# Shaping a nanobody against the SD1-29 lectin domain

The target is the bulb-type lectin domain of the Arabidopsis thaliana receptor-like kinase SD1-29: AINTSSPLSIRQTLSSPGGFYELGFFSPNNTQNQYVGIWFKKIVPRVVVWVANRDTPVTSSAANLTISSNGSLILLDGKQDVIWSTGKAFTSNKCHAELLDTGNFVVIDDVSGNKLWQSF

The starting binder is a nanobody: QVQLQESGGGLVQAGGSLRLSCAASGSGFSLYALGWYRQAPGKEREFVAAISNGGSTEYRDSVKGRFTISRDNAKNTVYLQMNSLKPEDTAVYYCAAFYSVGVYVYQYWGQGTQVTVSS

The predicted pose of the binder on its target:
């Protein structure tokens, strides 16, 4: 899971519990442009089913995906600039993001258990 | 653009077999990865099987050895052969097609076909 103390870096991936989907960084067409996406983990060639920062690539190896202090899922570049965000703060409670076996990527309020955002 | 239509669902006794078909209209079928998903009442939709454009397959563990996904690119059709059916296989089964190029992603879903397995 992704939370404030466990960001996802360029070289890391997050798998759904059953291993059908994977979330991570990818670079299409041998460019240095990096995007956060979800794909089928074992299907070759890769088929991407969701992209976070489609309009704004990241070019730094220090980029990471994390949860902000106000509960937003955010993509930071190497200069700590926000490249992409789920937007509105949803809670003052701690949150985490997880990838489900449905392929849905969700932000969960740790106290209530409610979904605060989903990729679908 | 692709439109998907499932068929072949129905009522079957436990231990029986069904073959689902999903006919695709539109262009580009041979480029797509194709999958079958299912949703029982009150549950989230779950992955069942997928087949890549090159023919490699992946299955949910609970259906391995019982279900077989296949594709016929000449007929623009993907199939799910379901053998040794169990009551827990009861669900609406959905066909899906997936394609991506670069950062652009496309997915298309059928309307679903009911499979009911009686004990």
């Amino acid at each position: 899971a992704i939370n404030t103390s466990s960001p996802l870096s360029i070289r890391q991936t997050l798998s759904s519990p059953g291993g059908f989907y994977e979330l991570g960084f990818f670079s299409p067409n041998n460019t240095q442009n990096q995007y956060v996406g979800i794909w089928f983990k074992k299907i070759v060639p890769r088929v991407v089913v969701w992209v976070a920062n489609r309009d704004t690539p990241v070019t730094s190896s220090a980029a990471n995906l994390t949860i902000s202090s106000n509960g937003s899922l955010i993509l930071l570049d190497g200069k700590q600039d926000v490249i992409w965000s789920t937007g509105k703060a949803f809670t003052s409670n701690k949150c985490h993001a997880e990838l489900l076996d449905t392929g849905n990527f969700v932000v969960i309020d740790d106290v209530s258990g409610n979904k605060l955002w989903q990729s679908f | 653009q692709v439109q998907l239509q499932e068929s072949g669902g129905g009522l079957v006794q436990a231990g029986g077999s069904l073959r689902l078909s999903c006919a695709a209209s539109g262009s580009g079928f041979s480029l797509y990865a194709l999958g079958w998903y299912r949703q029982a009442p009150g549950k989230e939709r779950e992955f069942v099987a997928a087949i890549s454009n090159g023919g490699s397959t992946e299955y949910r563990d609970s259906v391995k050895g019982r279900f077989t996904i296949s594709r016929d690119n000449a007929k623009n059709t993907v199939y799910l052969q379901m053998n040794s059916l169990k009551p827990e296989d009861t669900a609406v089964y959905y066909c899906a097609a997936f394609y991506s190029v670069g950062v652009y992603v496309y997915q298309y879903w059928g309307q679903g076909t009911q499979v009911t397995v009686s004990s």

The target site combines a hydrophobic patch (F20, Y21, F40), the K42 to V48 loop and the V49 to V51 strand with R54, T102 and F120. Below, residues belong to the binder unless marked as the target's. Numbering is sequential along each chain, not by an antibody scheme.

Every structure and binding outcome here is predicted, and nothing is measured. Each variant is made from the reference, the best design so far, and its replacements carry forward only if it comes out ahead.

## G to D at position 55, E to M at 58, V to P at 105

Problem: G55 has no steady partner, E58 touches target K42, and V105 meets target V48 and V49. What do these replacements do?

Solution: The prediction is level. M58 spreads over target F20, F40, K42 and I43, while P105 loses target V48, so gain and loss may cancel.

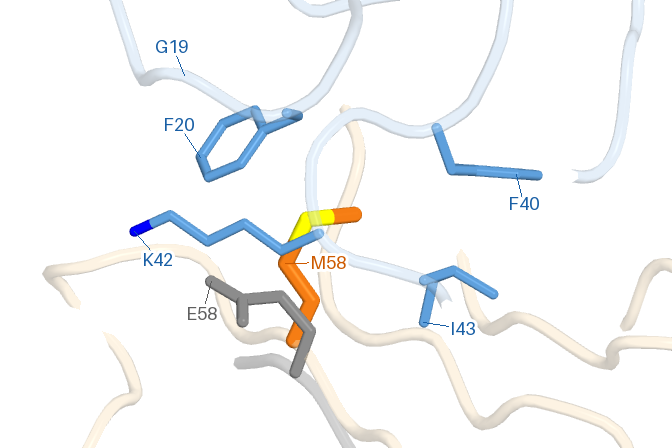
E to M at position 58 (old side chain gray, new orange), with target G19, F20, F40, K42 and I43 in blue. Dashes in these pictures mark polar contacts in a single prediction; the text goes by what most predictions agree on, which may be fewer bonds.

## Y to R at position 59, F to N at 98, S to M at 100

Problem: Y59 grazes target F20. In CDR3, F98 covers target F40 and V49, and S100 hydrogen-bonds to the target's V48 backbone. How does the variant fare?

Solution: It comes out behind in the prediction. N98 misses target F40, and M100 lacks the hydrogen bond. Either loss could explain it.

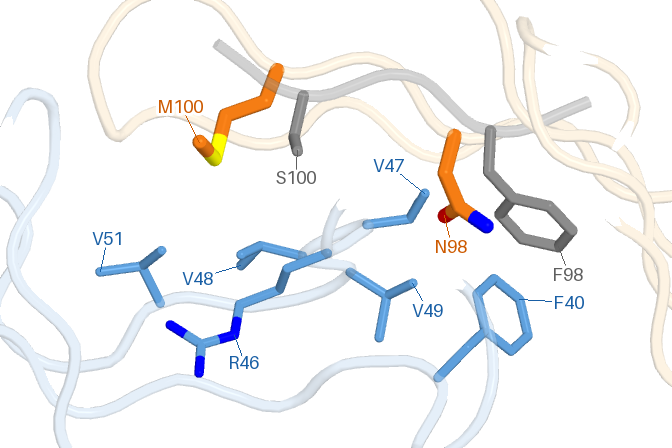
F to N at position 98 and S to M at 100, near target F40, V48 and V49.

## E to Y at position 58, V to T at 103, Y to S at 106

Problem: E58 meets target K42, V103 rests on target Y35, V51 and R54, and Y106 has no steady contact. Does predicted binding shift?

Solution: It stays about the same. Y58 adds target F20 and a hydrogen bond to the target's G18 backbone, perhaps offsetting T103's loss of target V51.

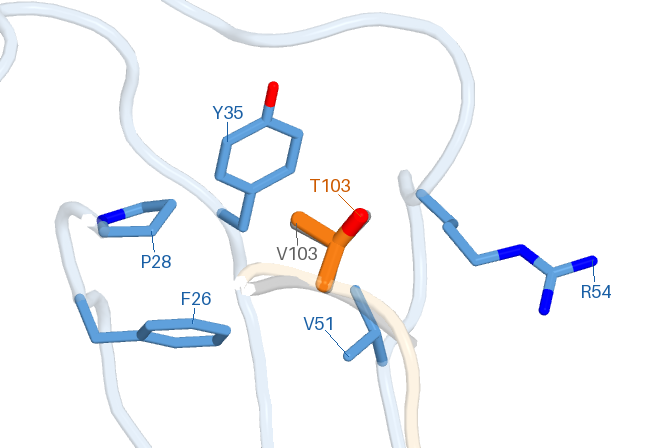
V to T at position 103, near target Y35, V51 and R54.

## G to Y at position 54, Y to K at 104, Y to A at 106

Problem: Of these residues, only Y104 steadily touches the target, at R54. What follows from replacing them?

Solution: The variant comes out slightly ahead in the prediction and becomes the reference. Y54 lies against target P45, S56 hydrogen-bonds to the target's V44 backbone, and K104 has no steady contact. Aromatic rings pair well with proline, which may contribute.

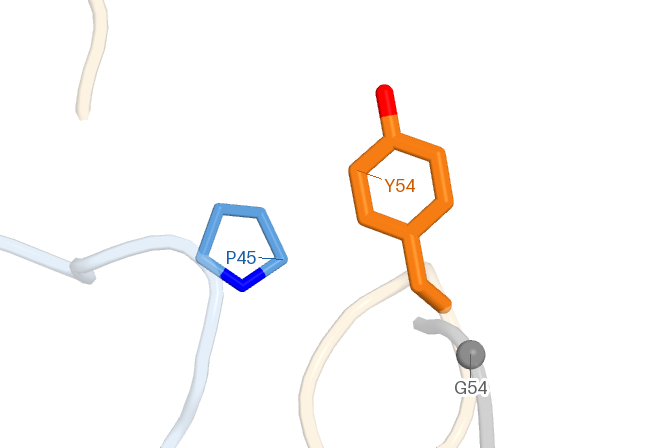
G to Y at position 54, beside target P45.

## I to Y at position 51, E to F at 58, Y to F at 59

Problem: In CDR2, I51 and Y59 only brush the target. E58 now touches target F20, K42 and I43, hydrogen-bonding to that lysine's backbone. Do these aromatics suit?

Solution: They are predicted to diminish binding. F58 loses the hydrogen bond and target I43, and A50 leaves target F40, suggesting a poorer fit.

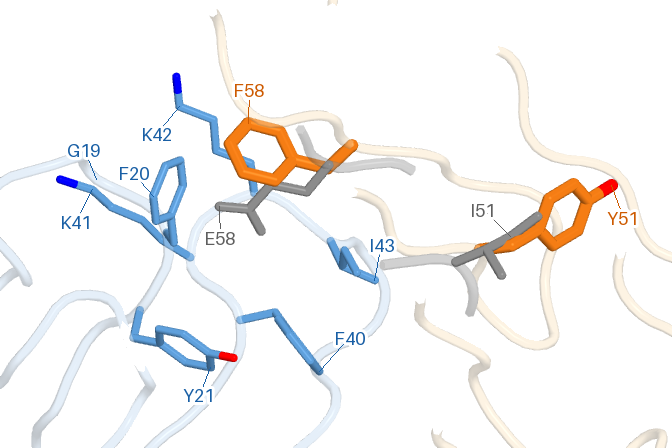
E to F at position 58 and I to Y at 51, near target F20, K42 and I43.

## E to V at position 58, Y to G at 99, S to I at 100

Problem: E58 and S100 hydrogen-bond to the target backbone at K42 and V48, and Y99 grazes the latter residue. What happens here?

Solution: The variant falls far behind in the prediction. Both bonds vanish, leaving V58 on target I43 and I100 on target V48. Glycine may also loosen CDR3.

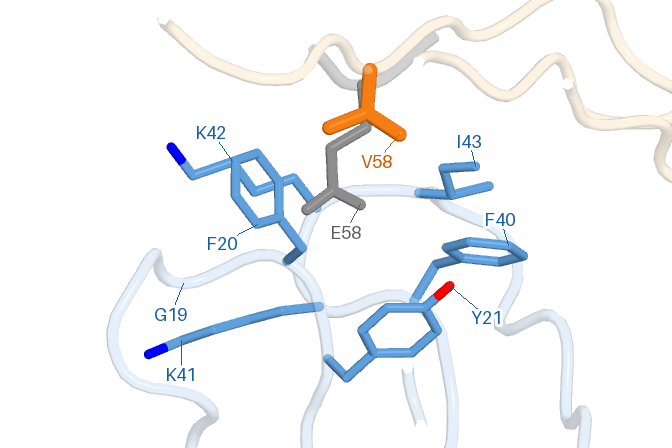
E to V at position 58, near target F20, K42 and I43.

## Q to R at position 107

Problem: Q107 in CDR3 hydrogen-bonds to the target's V49 backbone. How does arginine compare?

Solution: Predicted binding holds steady. R107 gives up that bond and leans on target F120, apparently an even trade.

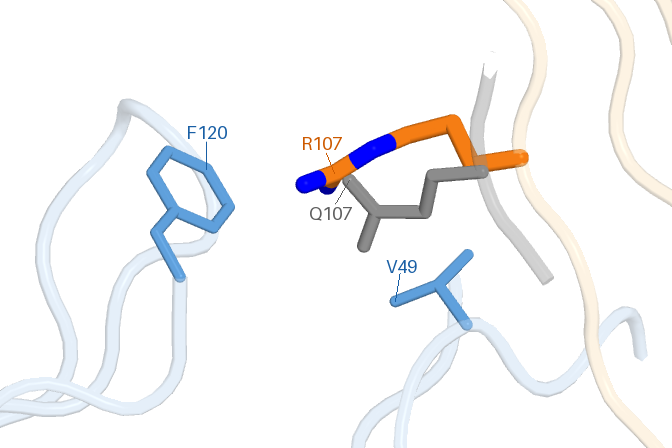
Q to R at position 107, with target V49 and F120.

## Y to F at position 54, T to V at 57, S to M at 100

Problem: Y54 touches target P45, T57 skims target I43, and S100 bonds to the target's V48 backbone. What does removing three hydroxyls do?

Solution: It is predicted to diminish binding. F54 and V57 keep the old contacts, so suspicion falls on M100, which loses the hydrogen bond.

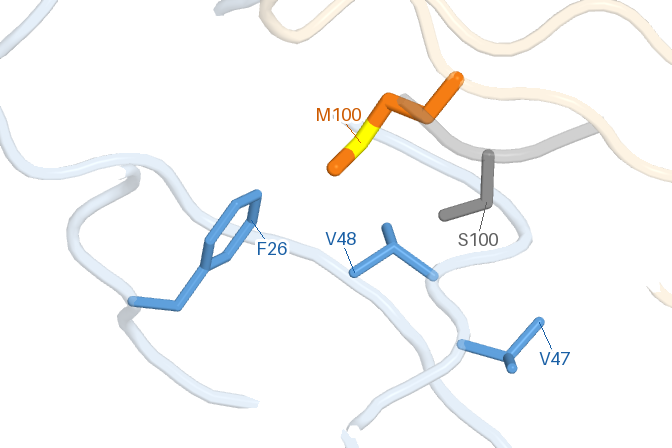
S to M at position 100, near target F26, V47 and V48.

## N to T at position 53, Y to R at 54, V to I at 103

Problem: N53 lacks a steady partner, Y54 meets target P45, and V103 meets target Y35 and R54. Where does this variant land?

Solution: It draws level in the prediction. R54 retains target P45 and I103 adds target F26, possibly balancing the loss of E58's hydrogen bond.

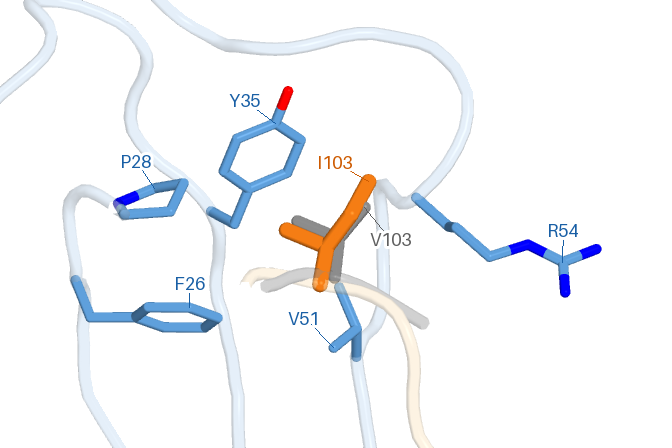
V to I at position 103, near target F26, Y35 and R54.

## S to I at position 100, V to N at 105, Q to R at 107

Problem: S100 and Q107 bond to the target backbone at V48 and V49, while V105 lies along target V48 to V51. What comes of replacing all three?

Solution: Together the replacements are predicted to boost binding, giving a new reference. I100 touches target V47. N105 rests on target W50 and hydrogen-bonds to target R54 and the target's V51 backbone. R107 reaches target F120 and bonds to the target's T102 backbone. These new bonds plausibly outweigh those lost, though no replacement can take sole credit.

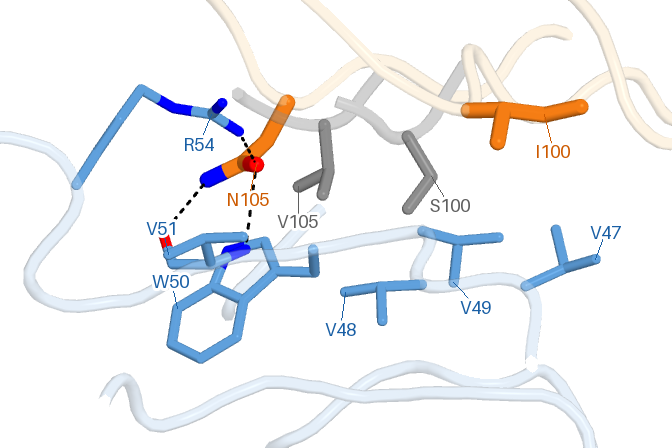
V to N at position 105 and S to I at 100, near target V47, W50, V51 and R54, with the old binder overlaid on the new pose.

## V to K at position 103

Problem: V103 now only grazes target R54. Does lysine make a difference?

Solution: A slight boost to binding is predicted, and this variant becomes the reference. K103 also only grazes that arginine, so the contacts do not explain the gain.

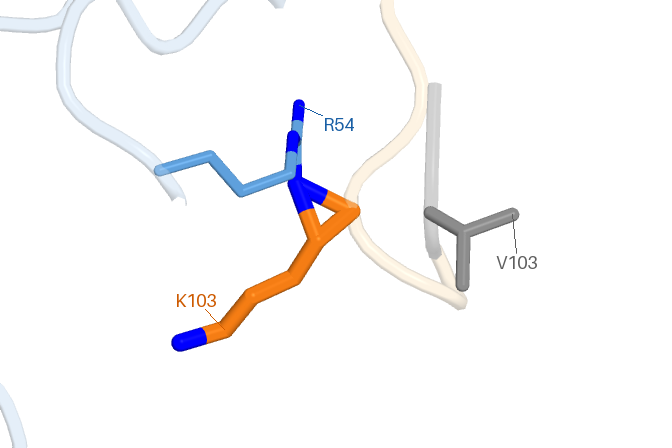
V to K at position 103, beside target R54.

## E to M at position 58, A to Y at 106, R to Q at 107

Problem: E58 touches target F20, K42 and I43, A106 brushes target F120, and R107 holds target T102 and F120. How do the replacements compare?

Solution: The prediction hardly moves. M58 adds target F40 and Q107 keeps arginine's contacts, but K104 loses its backbone bond to target R54, perhaps evening things out.

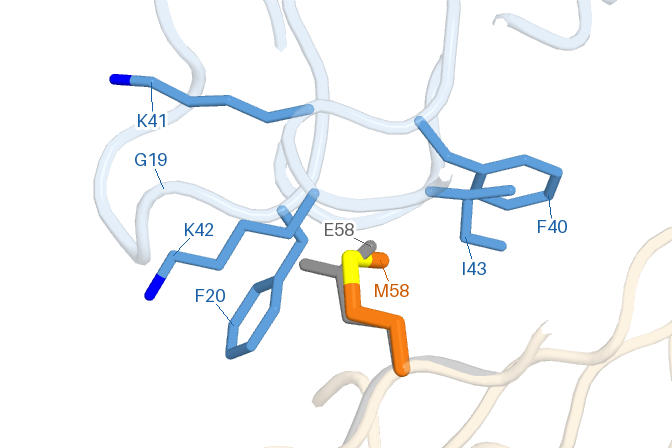
E to M at position 58, near target F20, F40, K42 and I43.

## N to Y at position 53, K to I at 104, R to Q at 107

Problem: N53 skims target V47, K104's backbone bonds to target R54, and R107 engages target T102 and F120. What is the effect?

Solution: This variant comes out far behind in the prediction. It has no reliable placement on the target, so contacts cannot reveal why.

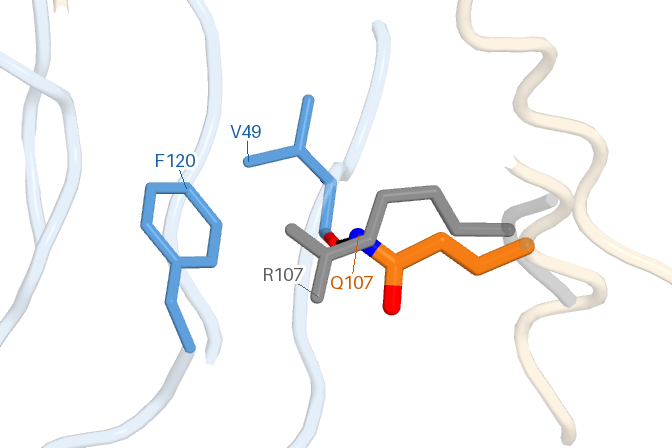
R to Q at position 107, near target V49 and F120, with the old binder overlaid on the new pose.

## E to Y at position 58

Problem: E58 sits against target F20, K42 and I43. How does tyrosine do alone?

Solution: It is predicted to diminish binding. Y58 touches the same residues, but S52 loses target I43, hinting that the ring disturbs CDR2's fit.

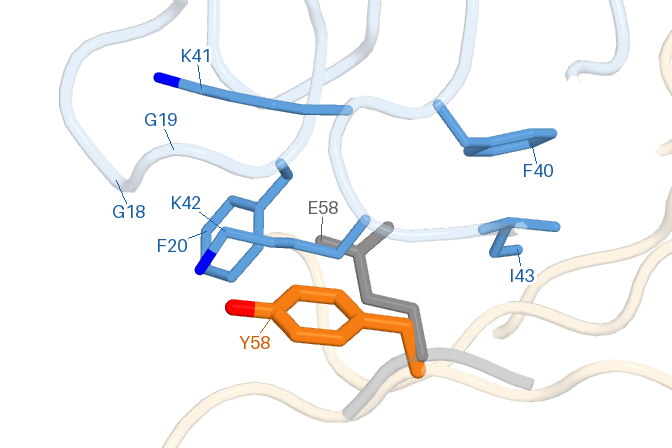
E to Y at position 58, near target F20, K42 and I43.

## A to F at position 50, G to P at 102, N to L at 105

Problem: A50 touches target F40, G102 brushes target R54, and N105 bonds to target V51 and R54. Do more hydrophobic residues suit?

Solution: They are predicted to diminish binding greatly, and the pose becomes uncertain. Crowding by F50, stiffening by P102 or leucine's inability to make asparagine's bonds could be responsible.

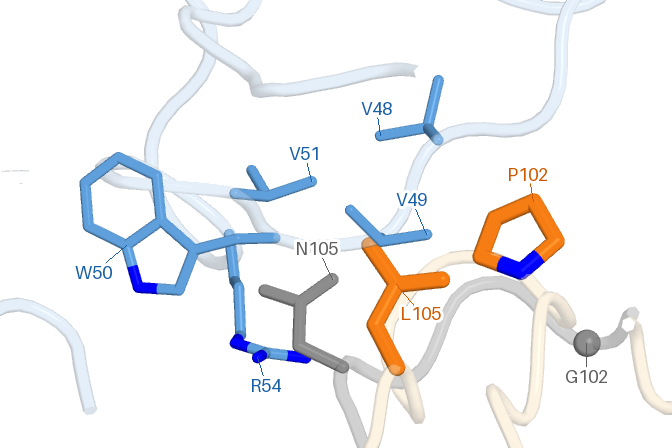
N to L at position 105 and G to P at 102, near target W50, V51 and R54, with the old binder overlaid on the new pose.

## I to S at position 100, K to Y at 104, R to Q at 107

Problem: I100 covers target V47 and V49, K104's backbone bonds to target R54, and R107 holds target T102 and F120. What does restoring the starting residues do?

Solution: It puts the variant far behind in the prediction. Q107 preserves its contacts and S100 bonds to target R54, but Y104 loses the backbone bond. That loss and less hydrophobic cover at position 100 may matter.

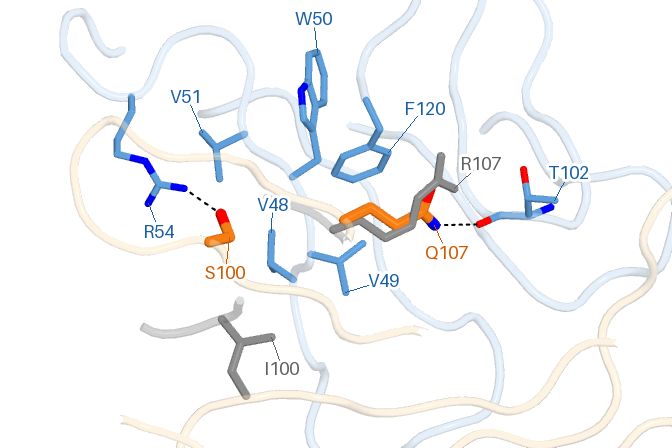
I to S at position 100 and R to Q at 107, near target V49, R54, T102 and F120.

## A to L at position 50, F to L at 98, R to S at 107

Problem: A50 meets target F40, F98 nestles among target Y21, F40, V49 and F120, and R107 reaches target T102 and F120. What does resizing them do?

Solution: Predicted binding diminishes sharply, with no dependable pose. The fit around target F40 may be disrupted, but the three effects cannot be separated.

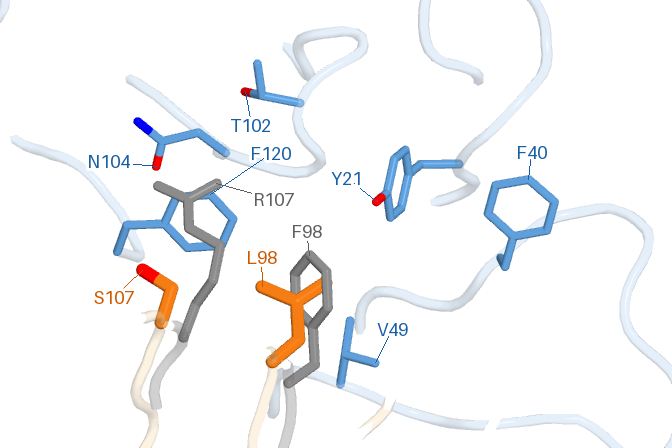
F to L at position 98 and R to S at 107, near target Y21, F40, T102 and F120.

## What this target wants

The best design, from the variant with V to K at position 103, comes out far ahead of the start in the prediction. It carries Y54, I100, K103, K104, N105, A106 and R107: QVQLQESGGGLVQAGGSLRLSCAASGSGFSLYALGWYRQAPGKEREFVAAISNYGSTEYRDSVKGRFTISRDNAKNTVYLQMNSLKPEDTAVYYCAAFYIVGKKNARYWGQGTQVTVSS

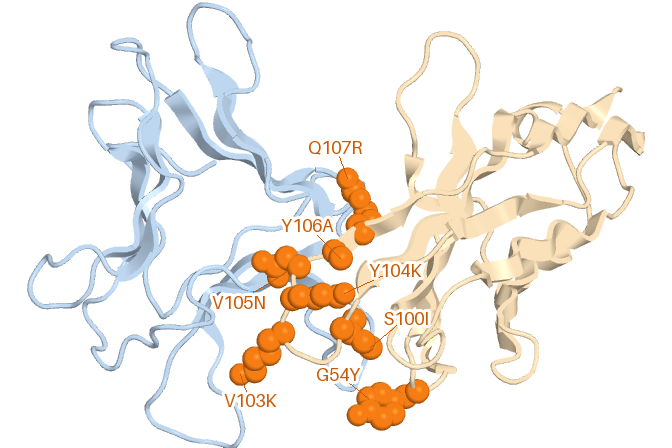
The final complex, with the target pale blue, the binder pale orange and side chains that differ from the start as orange spheres.

The predictions favor a hydrophobic center: aromatic F98 among the target's rings, small A50 against target F40, and I100 on target V47 and V49, though that isoleucine comes out ahead only alongside N105 and R107. Framework Y37, F47 and R60 cover target F20 and Y21, while Y54 meets target P45.

Around this center they favor hydrogen bonds to the target backbone, from S56, N105 and a long polar side chain at position 107. Position 58 accepts flexible glutamate or methionine, and position 103 is tolerant, with lysine slightly ahead of valine.

The predictions disfavor an aromatic at position 58 in the later references. They also disfavor variants with bulk at 50, a smaller residue at 98, methionine at 100 or leucine at 105, although each of those appears only in combination with other replacements.